Designing a nanobody against an HK97 gp10 family phage protein

The starting design is a nanobody with phenylalanines in CDR2 and CDR3, and it has no well-defined way of sitting on its target, a Lachnospiraceae phage protein of the HK97 gp10 family. Every structure and outcome here is a computed view of the interface, and none comes from a laboratory measurement.

Target sequence: MAQFSVEGLDNLMKDLSDLEFDRIAPMMLEEAVPILEKNVKRREALHRVSGDMQSSIKPTTARRGRDGYSISVRPTGNDRKGVSNMEKMVYLENGTSKQAATPVISPAVRESEEDVCRKMQEVFDREVDL

Starting nanobody: QVQLQESGGGLVQAGGSLRLSCAASRSLSPAYSANWYRQPPGMQRELVATIGIFGSTNYADSVKGRFTISRDRARNTVYLQMNSLKPEDTGVYYCNAKEFRFFTGSSDEYWGQGTQVTVSS

The two are predicted to dock like this:
């Protein structure tokens, strides 16, 4: 799965209350995730034989973990033959004994990083300057 | 990359007041915190006052009730209002700012050069 996270902040942000972090971090991730979703879908389209995989690619909601929040973009459900779309994406990303890897996720994440971080910064700045 | 410039120091009689200013050379992200430090003669630099990203303030016990940190985001300036000054408040006062930025390769902490405050009896 393609993932971005906002972790608990270091010394620069130690005066940010847990309440403000819990309000802002998911907002940052959820407003930025369409950038990642678009890039995963675009790169997957280079490999598709049918639309089942393409239409299955969806974001999660932002989720609190031990150290902060994260959000993911991944395939969902099964194709019309009952094969997991996530499993098919893993085969594209990693390859198999019979198929060379043709990664989708890792290039989409790298391509998205600058724009996602810029969007998250814009959301954070907006919410602080209220 | 960002330069901080302190001003407003000088010589003042005990019981008097001074207002220090710290101006940034460019607009900072709204998401910054700022600190005032001081270095008394022959002593180590010590934290005096802090203003957080959301405006929470904290003070050293020695200055509580007498000093007030504030900022003007539009002018990129941080202030230290110092009232009821005492000779032990004498020292070089330094401005410090920490700018919160995601995914950058540049430093997010800035220091000024300092301004002298001298409180005479």
């Amino acid at each position: 799965m393609a993932q971005f996270s906002v972790e608990g902040l270091d010394n620069l942000m130690k005066d940010l209350s847990d309440l403000e972090f819990d309000r802002i971090a998911p907002m940052m991730l959820e407003e930025a995730v369409p950038i990642l979703e678009k890039n995963v879908k675009r790169r997957e389209a280079l490999h598709r034989v049918s639309g089942d995989m393409q239409s299955s690619i969806k974001p999660t909601t932002a989720r609190r973990g031990r150290d902060g929040y994260s959000i993911s973009v991944r395939p969902t459900g099964n194709d019309r033959k009952g094969v997991s779309n996530m499993e098919k994406m893993v085969y594209l990303e990693n390859g198999t004994s019979k198929q060379a890897a043709t990664p989708v996720i890792s290039p989409a994440v790298r391509e998205s990083e600058e724009d996602v971080c810029r969007k998250m910064q814009e959301v954070f700045d907006r919410e602080v300057d209220l | 990359q960002v330069q901080l410039q302190e001003s407003g120091g000088g010589l003042v009689q005990a019981g008097g007041s001074l207002r220090l200013s710290c101006a940034a050379s460019r607009s900072l992200s709204p998401a910054y915190s700022a600190n005032w430090y001081r270095q008394p003669p022959g002593m180590q630099r010590e934290l005096v006052a802090t203003i957080g990203i959301f405006g929470s303030t904290n003070y050293a016990d020695s200055v509580k009730g007498r000093f007030t940190i504030s900022r003007d985001r539009a002018r990129n300036t941080v202030y230290l209002q110092m009232n009821s000054l005492k000779p032990e408040d004498t020292g070089v006062y330094y401005c410090n700012a920490k700018e919160f930025r995601f995914f950058t390769g540049s430093s997010d902490e800035y220091w000024g050069q300092g301004t002298q405050v001298t409180v005479s009896s």

Residues are numbered sequentially along each chain, without an antibody numbering scheme. All mutations are in the nanobody, and each mutant is made from and compared with the baseline, the best design so far.

1. F103E replaces a CDR3 phenylalanine with an acid. With the starting pose uncertain, the ring has no identifiable partners. The mutation is predicted to be tolerated, with no real gain, and the starting design remains the baseline. The nanobody still has no settled position, so there are no contacts to interpret.

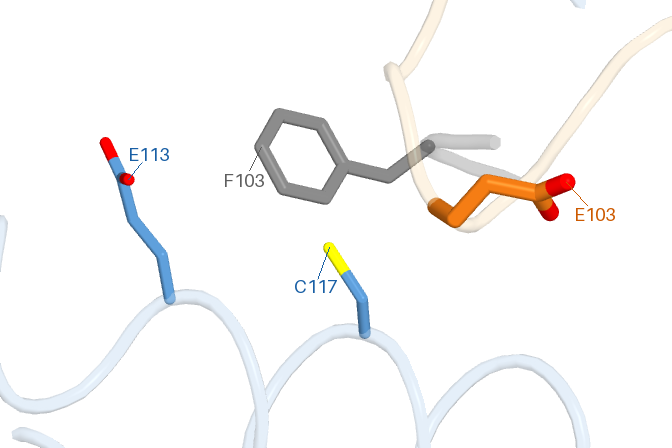
F103E near target E113 and C117, with the old side chain in gray, the new one in orange and target residues in blue. The close-ups each come from a single predicted structure, whose polar contacts are dashed; some don't hold up in repeat predictions, and the text doesn't count them.

2. F54W enlarges a CDR2 ring that likewise has no assignable contacts. Predicted binding is weaker, and the mutation is dropped. The tryptophan cannot be placed reliably either, which leaves the loss structurally unexplained.

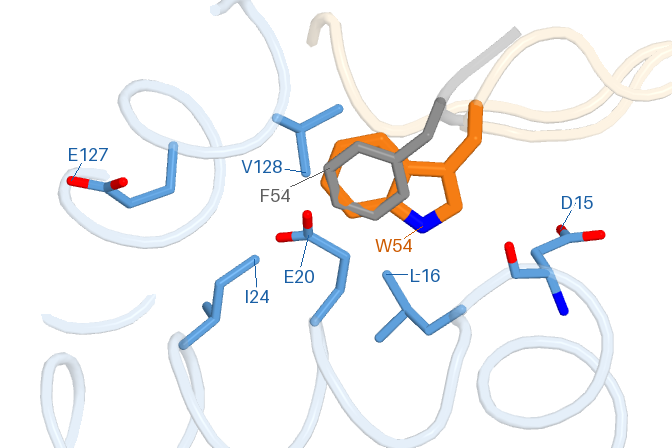
F54W with target D15, L16, E20, I24, E127 and V128.

3. F54Y adds a hydroxyl to the same ring, while in CDR3 F103R introduces a positive charge and S107T adds a methyl group. None of the old residues has a defined partner. Together the mutations are predicted to improve binding, and all three enter the baseline. A pose now emerges: Y54 lies against target D15, L16 and L130, T107 rests on target L12, and R103 just grazes target E114 and C117. Tyrosine plausibly suits a patch that mixes leucines with an acid, and threonine offers a little more nonpolar surface than serine, but the credit cannot be divided among the three.

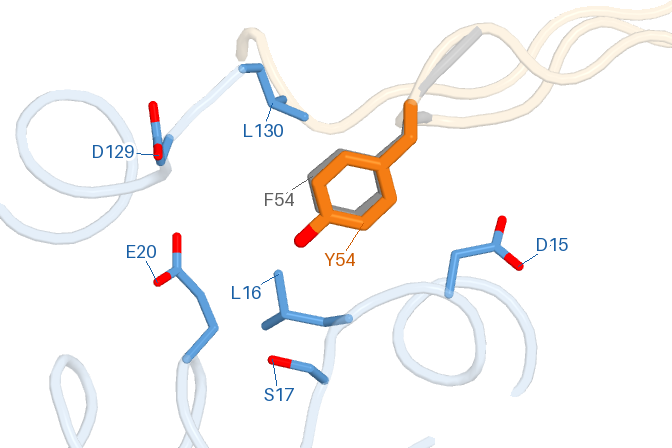
F54Y, with the old binder laid onto the new pose, beside target D15, L16, S17, E20, D129 and L130.

4. I53W and Y54T move the bulk in CDR2 one position earlier. In the baseline, I53 nestles against target L12, D15 and L130, next to Y54 on target D15, L16 and L130. The pair is predicted to destabilize the complex and is discarded. The pose becomes uncertain again. An indole may be too large for the space that isoleucine fills, although removing the tyrosine could also contribute.

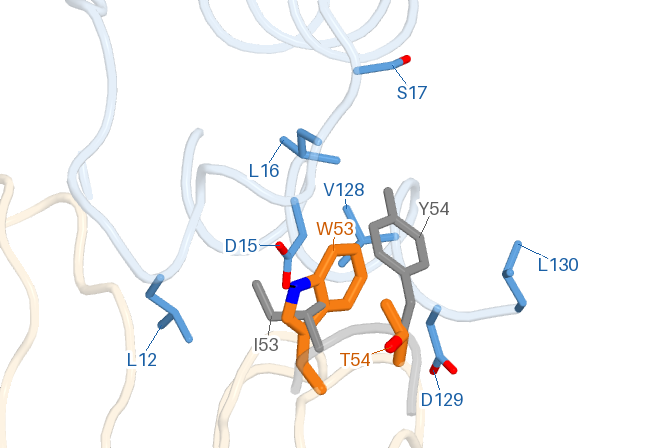
I53W and Y54T among target L12, D15, L16, V128 and L130.

5. S33H in CDR1 comes with F100M and F102Y in CDR3. S33 only brushes target L12, F100 leans on target M13, and F102 sits against target M28, Q121 and F124. Both phenylalanines also have backbone hydrogen bonds to target Q121. Predicted binding is far weaker, and the baseline stands. No dependable pose remains. These partners all lie in helices and are mostly nonpolar, so losing one ring and putting a hydroxyl on the other may spoil a hydrophobic anchor. The histidine could add crowding of its own.

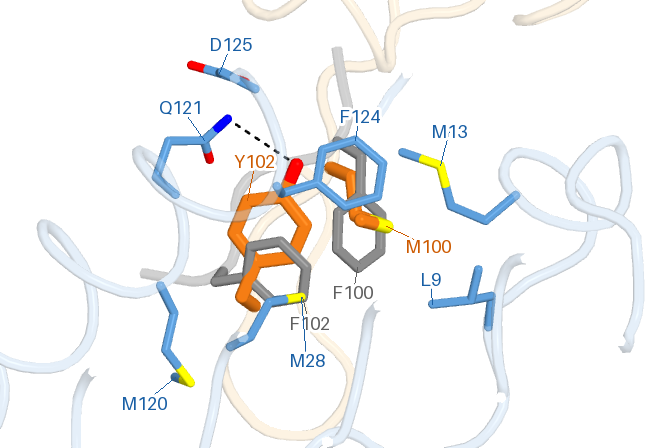
F102Y and F100M with target L9, M13, M28, M120, Q121 and F124.

6. S56V in CDR2 and S106R in CDR3 replace two serines, neither in consistent contact with the target. The combination is predicted to be advantageous, and both mutations are carried forward. V56 still has no regular partner, and R106 only just reaches target D10. Attraction between arginine and this acidic stretch of the target is a reasonable guess, as is a change in loop shape, but such sparse contacts do not really explain the gain.

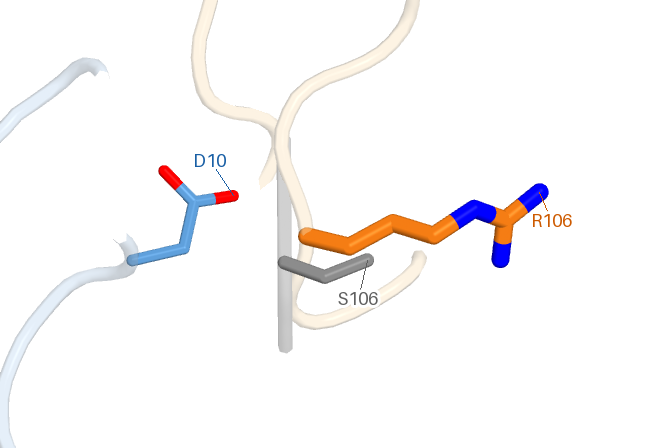
S106R beside target D10.

7. Y54L substitutes an aliphatic side chain for the ring lying on target D15, L16 and L130. Predicted binding is essentially unchanged, so the baseline keeps its tyrosine. L54 meets target L16 and V128, and the nanobody shifts. Its V56 takes over from I53 in packing against target D15, its P30 moves from target D125 to Q121 and F124, and its S29 loses a hydrogen bond to target D125. Gains and losses seem to cancel, which suggests that position 54 does not need an aromatic ring.

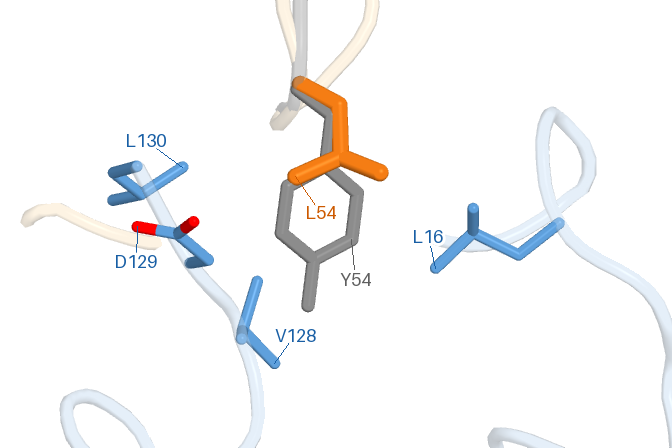
Y54L, with the old binder laid onto the new pose, near target L16, V128, D129 and L130.

8. Y54K puts a charge in place of that tyrosine, and F100V shrinks a residue that contacts target L9 and M13 and has a backbone hydrogen bond to target Q121. This mutant is predicted to impair binding and is set aside. K54 still touches target L16, forms a salt bridge with target E20 and hydrogen-bonds to the backbone of target D129. V100 keeps the backbone bond and meets target L12, M13 and F124. Elsewhere, the nanobody's P30 picks up target L130, while F102 loses target M120. The new polar bonds may not repay the cost of desolvating lysine and giving up two rings, though either mutation could dominate.

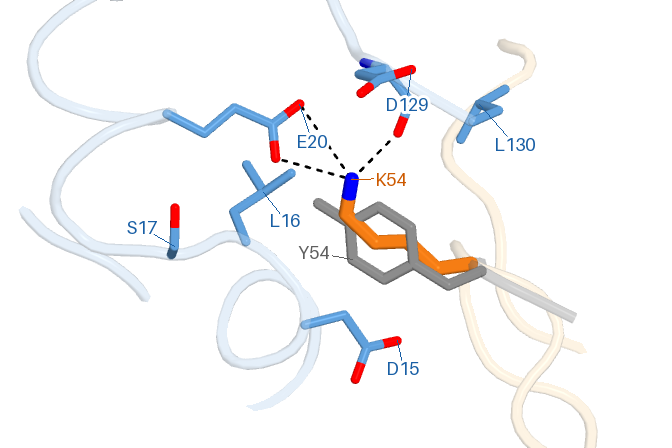
Y54K with target D15, L16, S17, E20, D129 and L130.

9. S29N exchanges the CDR1 serine that hydrogen-bonds to target D125 for a longer amide. This single mutation is predicted to be severely damaging, and serine stays. The nanobody no longer takes up a clear position. Loss of the hydrogen bond is unlikely to be the whole story, because Y54L gives it up at no net cost. Asparagine may instead crowd the target helix or alter the conformation of CDR1.

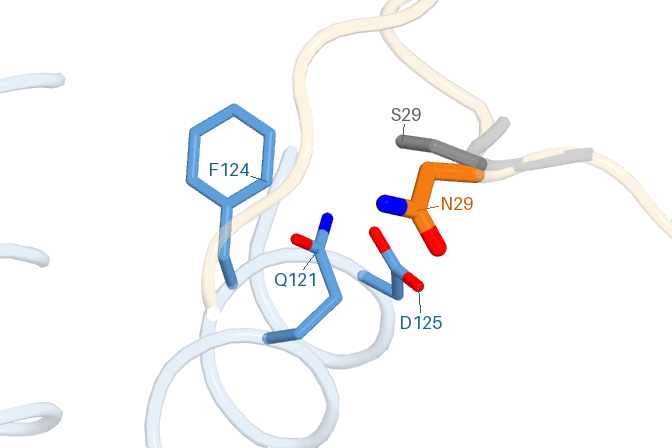
S29N, with the mutant laid onto the earlier design's pose, beside target Q121, F124 and D125.

10. A31G and S33D both alter CDR1, where A31 tucks against target F124 and V128 and S33 lies at the edge of target L12. They are predicted to destabilize the complex greatly, and neither is kept. The interface is too uncertain to read. Glycine removes a packing methyl and loosens the backbone, while aspartate brings a charge close to a leucine, and either could account for the loss.

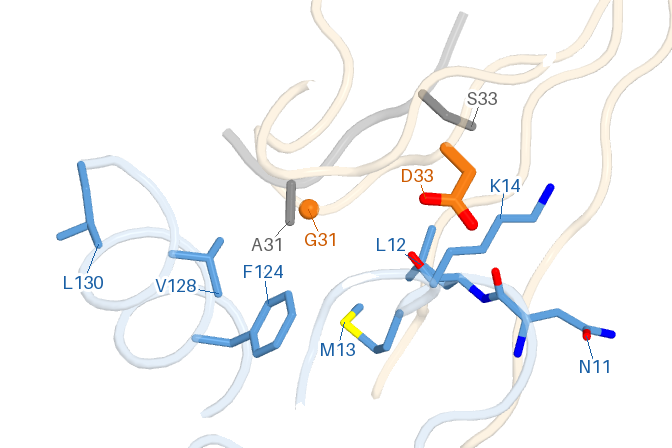
A31G and S33D with target N11, L12, M13, K14, F124, V128 and L130.

11. Y54V places a short, beta-branched side chain where tyrosine covers target D15, L16 and L130. Predicted binding is stronger, and this mutant becomes the baseline. V54 packs against target D15 and L16 and adds a backbone hydrogen bond to D15. The pose shifts much as it does with leucine: the nanobody's P30 leaves target D125 for Q121 and F124, and S29 loses its bond to D125. The nanobody's I53 also trades packing on target D15 for M13. Since leucine brings a similar shift without a gain, the likely difference is that compact valine lets the CDR2 backbone come close enough to bond while preserving nonpolar contact.

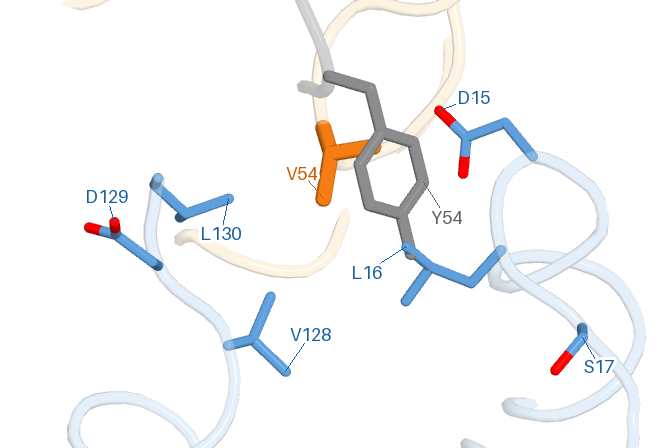
Y54V with target D15, L16, S17, V128, D129 and L130.

12. I53M swaps a branched side chain for a flexible one. Here isoleucine packs against target L12 and M13, with a backbone hydrogen bond to target D15. The swap is predicted to be tolerated but offers no advantage, so I53 is retained. M53 keeps the backbone bond and target M13, and reaches target F124 in place of L12. Meanwhile the nanobody's P30 loses target Q121 and its K98 loses target L12. A hydrophobic residue of similar volume apparently serves about as well.

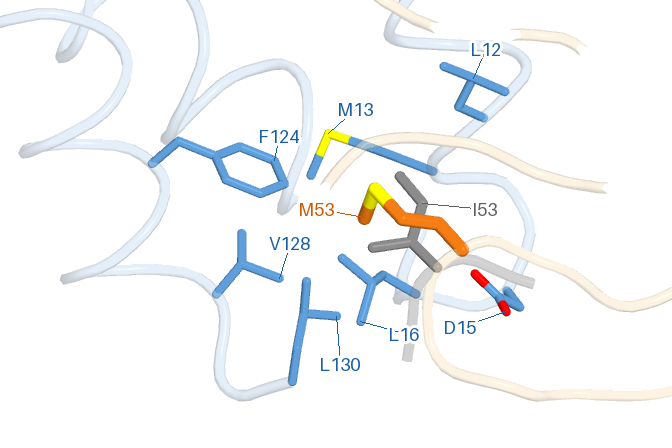
I53M among target L12, M13, D15, L16 and F124.

13. F102V, R103H and G105Y rework CDR3. F102 is seated among target M28, M120, Q121 and F124, R103 skims target C117, and G105 makes a main-chain hydrogen bond with the backbone of target E7. The trio is predicted to impair binding severely and is rejected. No pose can be assigned with confidence. Valine probably underfills the site of the ring, and replacing glycine may disturb the pairing with the target strand, but these effects cannot be separated from each other or from that of the histidine.

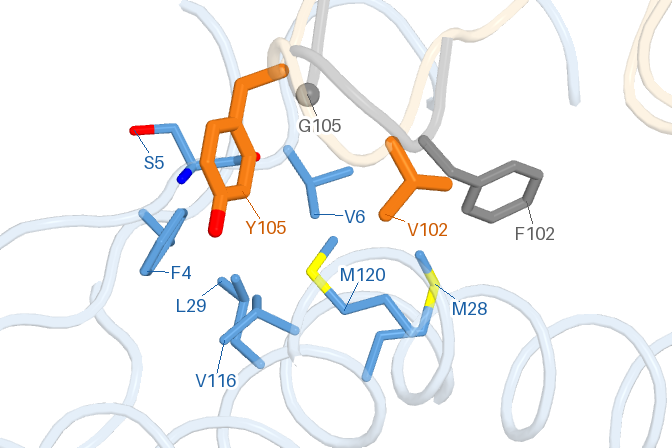
F102V and G105Y, with the mutant laid onto the earlier design's pose, near target F4, S5, V6, M28 and M120.

14. V54F restores the original ring where valine contacts target D15 and L16, and R106Y replaces an arginine that now forms a salt bridge with target E7. Predicted binding is much weaker, so valine and arginine remain. The nanobody's placement becomes ill-defined. Tyrosine cannot supply the charge for a salt bridge, and phenylalanine may push the CDR2 backbone away from target D15, so both loops could be losing their hold at once.

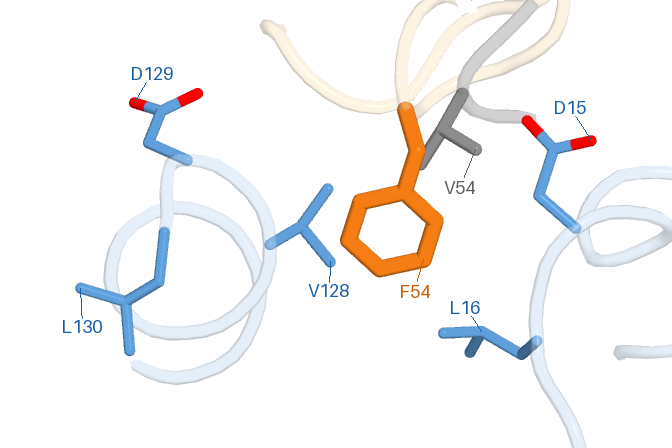
V54F beside target D15, L16, V128, D129 and L130.

15. S33H is paired with F100Y. S33 makes only glancing contact with target L12, whereas F100 now lies among target V6, L9 and M28. The mutant is predicted to be highly damaging and is not taken forward. It has no reliable pose. Burying a hydroxyl among nonpolar side chains would be costly. However, every mutant that alters S33 has fared very poorly, so the histidine is just as plausible a cause.

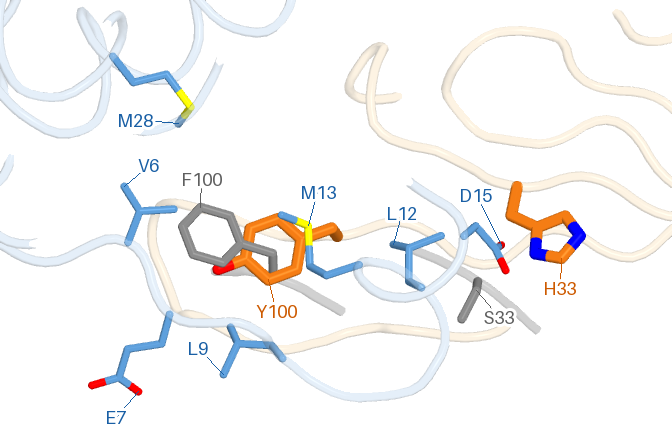
F100Y and S33H with target V6, E7, L9, L12, M13, D15 and M28.

16. P30L and F102Y change residues that share part of a target helix. P30 rests on target Q121 and F124, and F102 touches both of these as well as target M28 and M120. The mutations are predicted to destabilize the complex markedly, leaving the baseline as it is. The binding arrangement is again unresolved. Leucine removes proline's restraint on CDR1, and the tyrosine hydroxyl may lack a partner in a largely greasy site. F102Y also appears in mutant 5, but never alone, so the case against it is circumstantial.

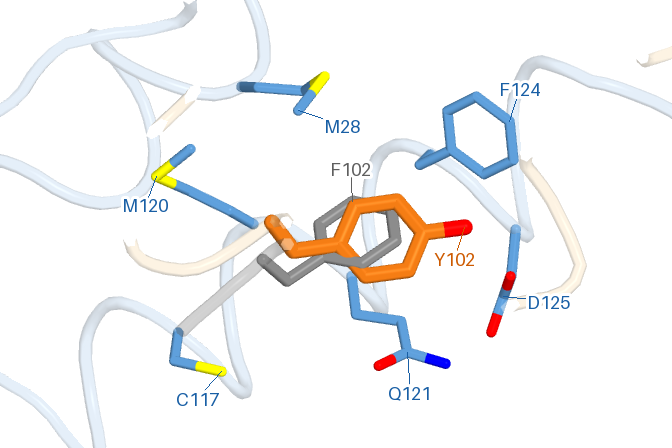
F102Y, with the mutant laid onto the earlier design's pose, among target M28, C117, M120, Q121, F124 and D125.

17. K98P and R103L remove two positive charges from CDR3, where K98 lies against target L12 and R103 is in marginal contact with target C117. Predicted binding is far weaker, and both mutations are dropped. There is no trustworthy pose to inspect. Proline lacks an amide hydrogen and restricts the backbone, so it may distort the base of the loop. Reduced attraction to the acidic target could also matter.

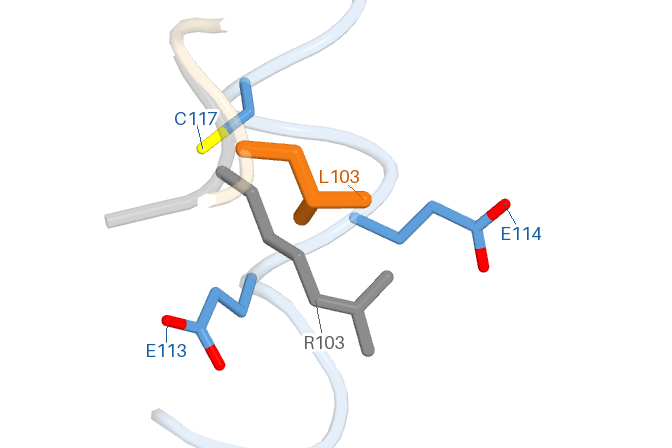
R103L near target E113, E114 and C117.

The best design overall is mutant 11, which differs from the start by F54V, S56V, F103R, S106R and S107T. Its predicted binding is far stronger than that of the starting nanobody, although the modelled interface carries only moderate confidence.

Final nanobody: QVQLQESGGGLVQAGGSLRLSCAASRSLSPAYSANWYRQPPGMQRELVATIGIVGVTNYADSVKGRFTISRDRARNTVYLQMNSLKPEDTGVYYCNAKEFRFRTGRTDEYWGQGTQVTVSS

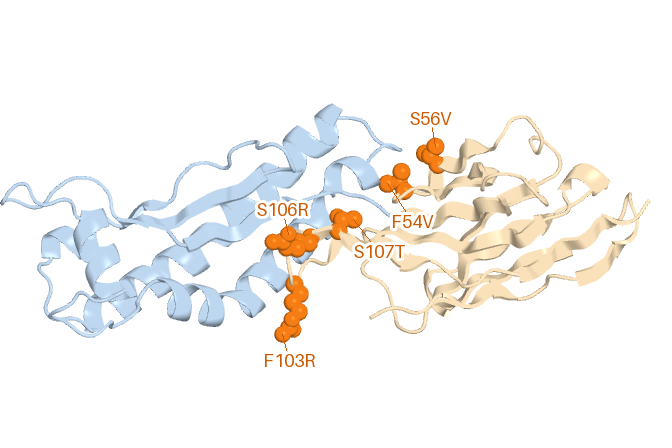
The whole final complex, with the target in pale blue, the nanobody in pale orange and the side chains that differ from the start as orange spheres.

For this target, the predictions favor a hydrophobic center flanked by backbone hydrogen bonds. In the center, the nanobody's F100 covers target V6, L9 and M28, and F102 covers target M28, M120, Q121 and F124. The small CDR1 residues P30 and A31 close in around target F124. Every mutant that alters one of these four positions is predicted to bind more weakly, though always with other mutations present.

On one flank, nanobody residues 53 to 56 make backbone hydrogen bonds to target D15. The predictions favor a medium-sized hydrophobic residue at 53, either isoleucine or methionine, and compact valine at 54, the only gain traced to a single mutation. On the other flank, G105 and T107 pair with the backbone of target E7 while R106 forms a salt bridge with its side chain, which argues for glycine at 105 and a positive charge at 106. The nanobody's K98 and T107 add packing against target L12.

The predictions disfavor tryptophan at 54 and asparagine at 29, each tested alone. On the less direct evidence of combined mutations, they also argue against a bulky ring at 53, smaller or hydroxyl-bearing replacements at 100 and 102, larger or charged residues at 33, and adding or removing glycine or proline in the contacting loops.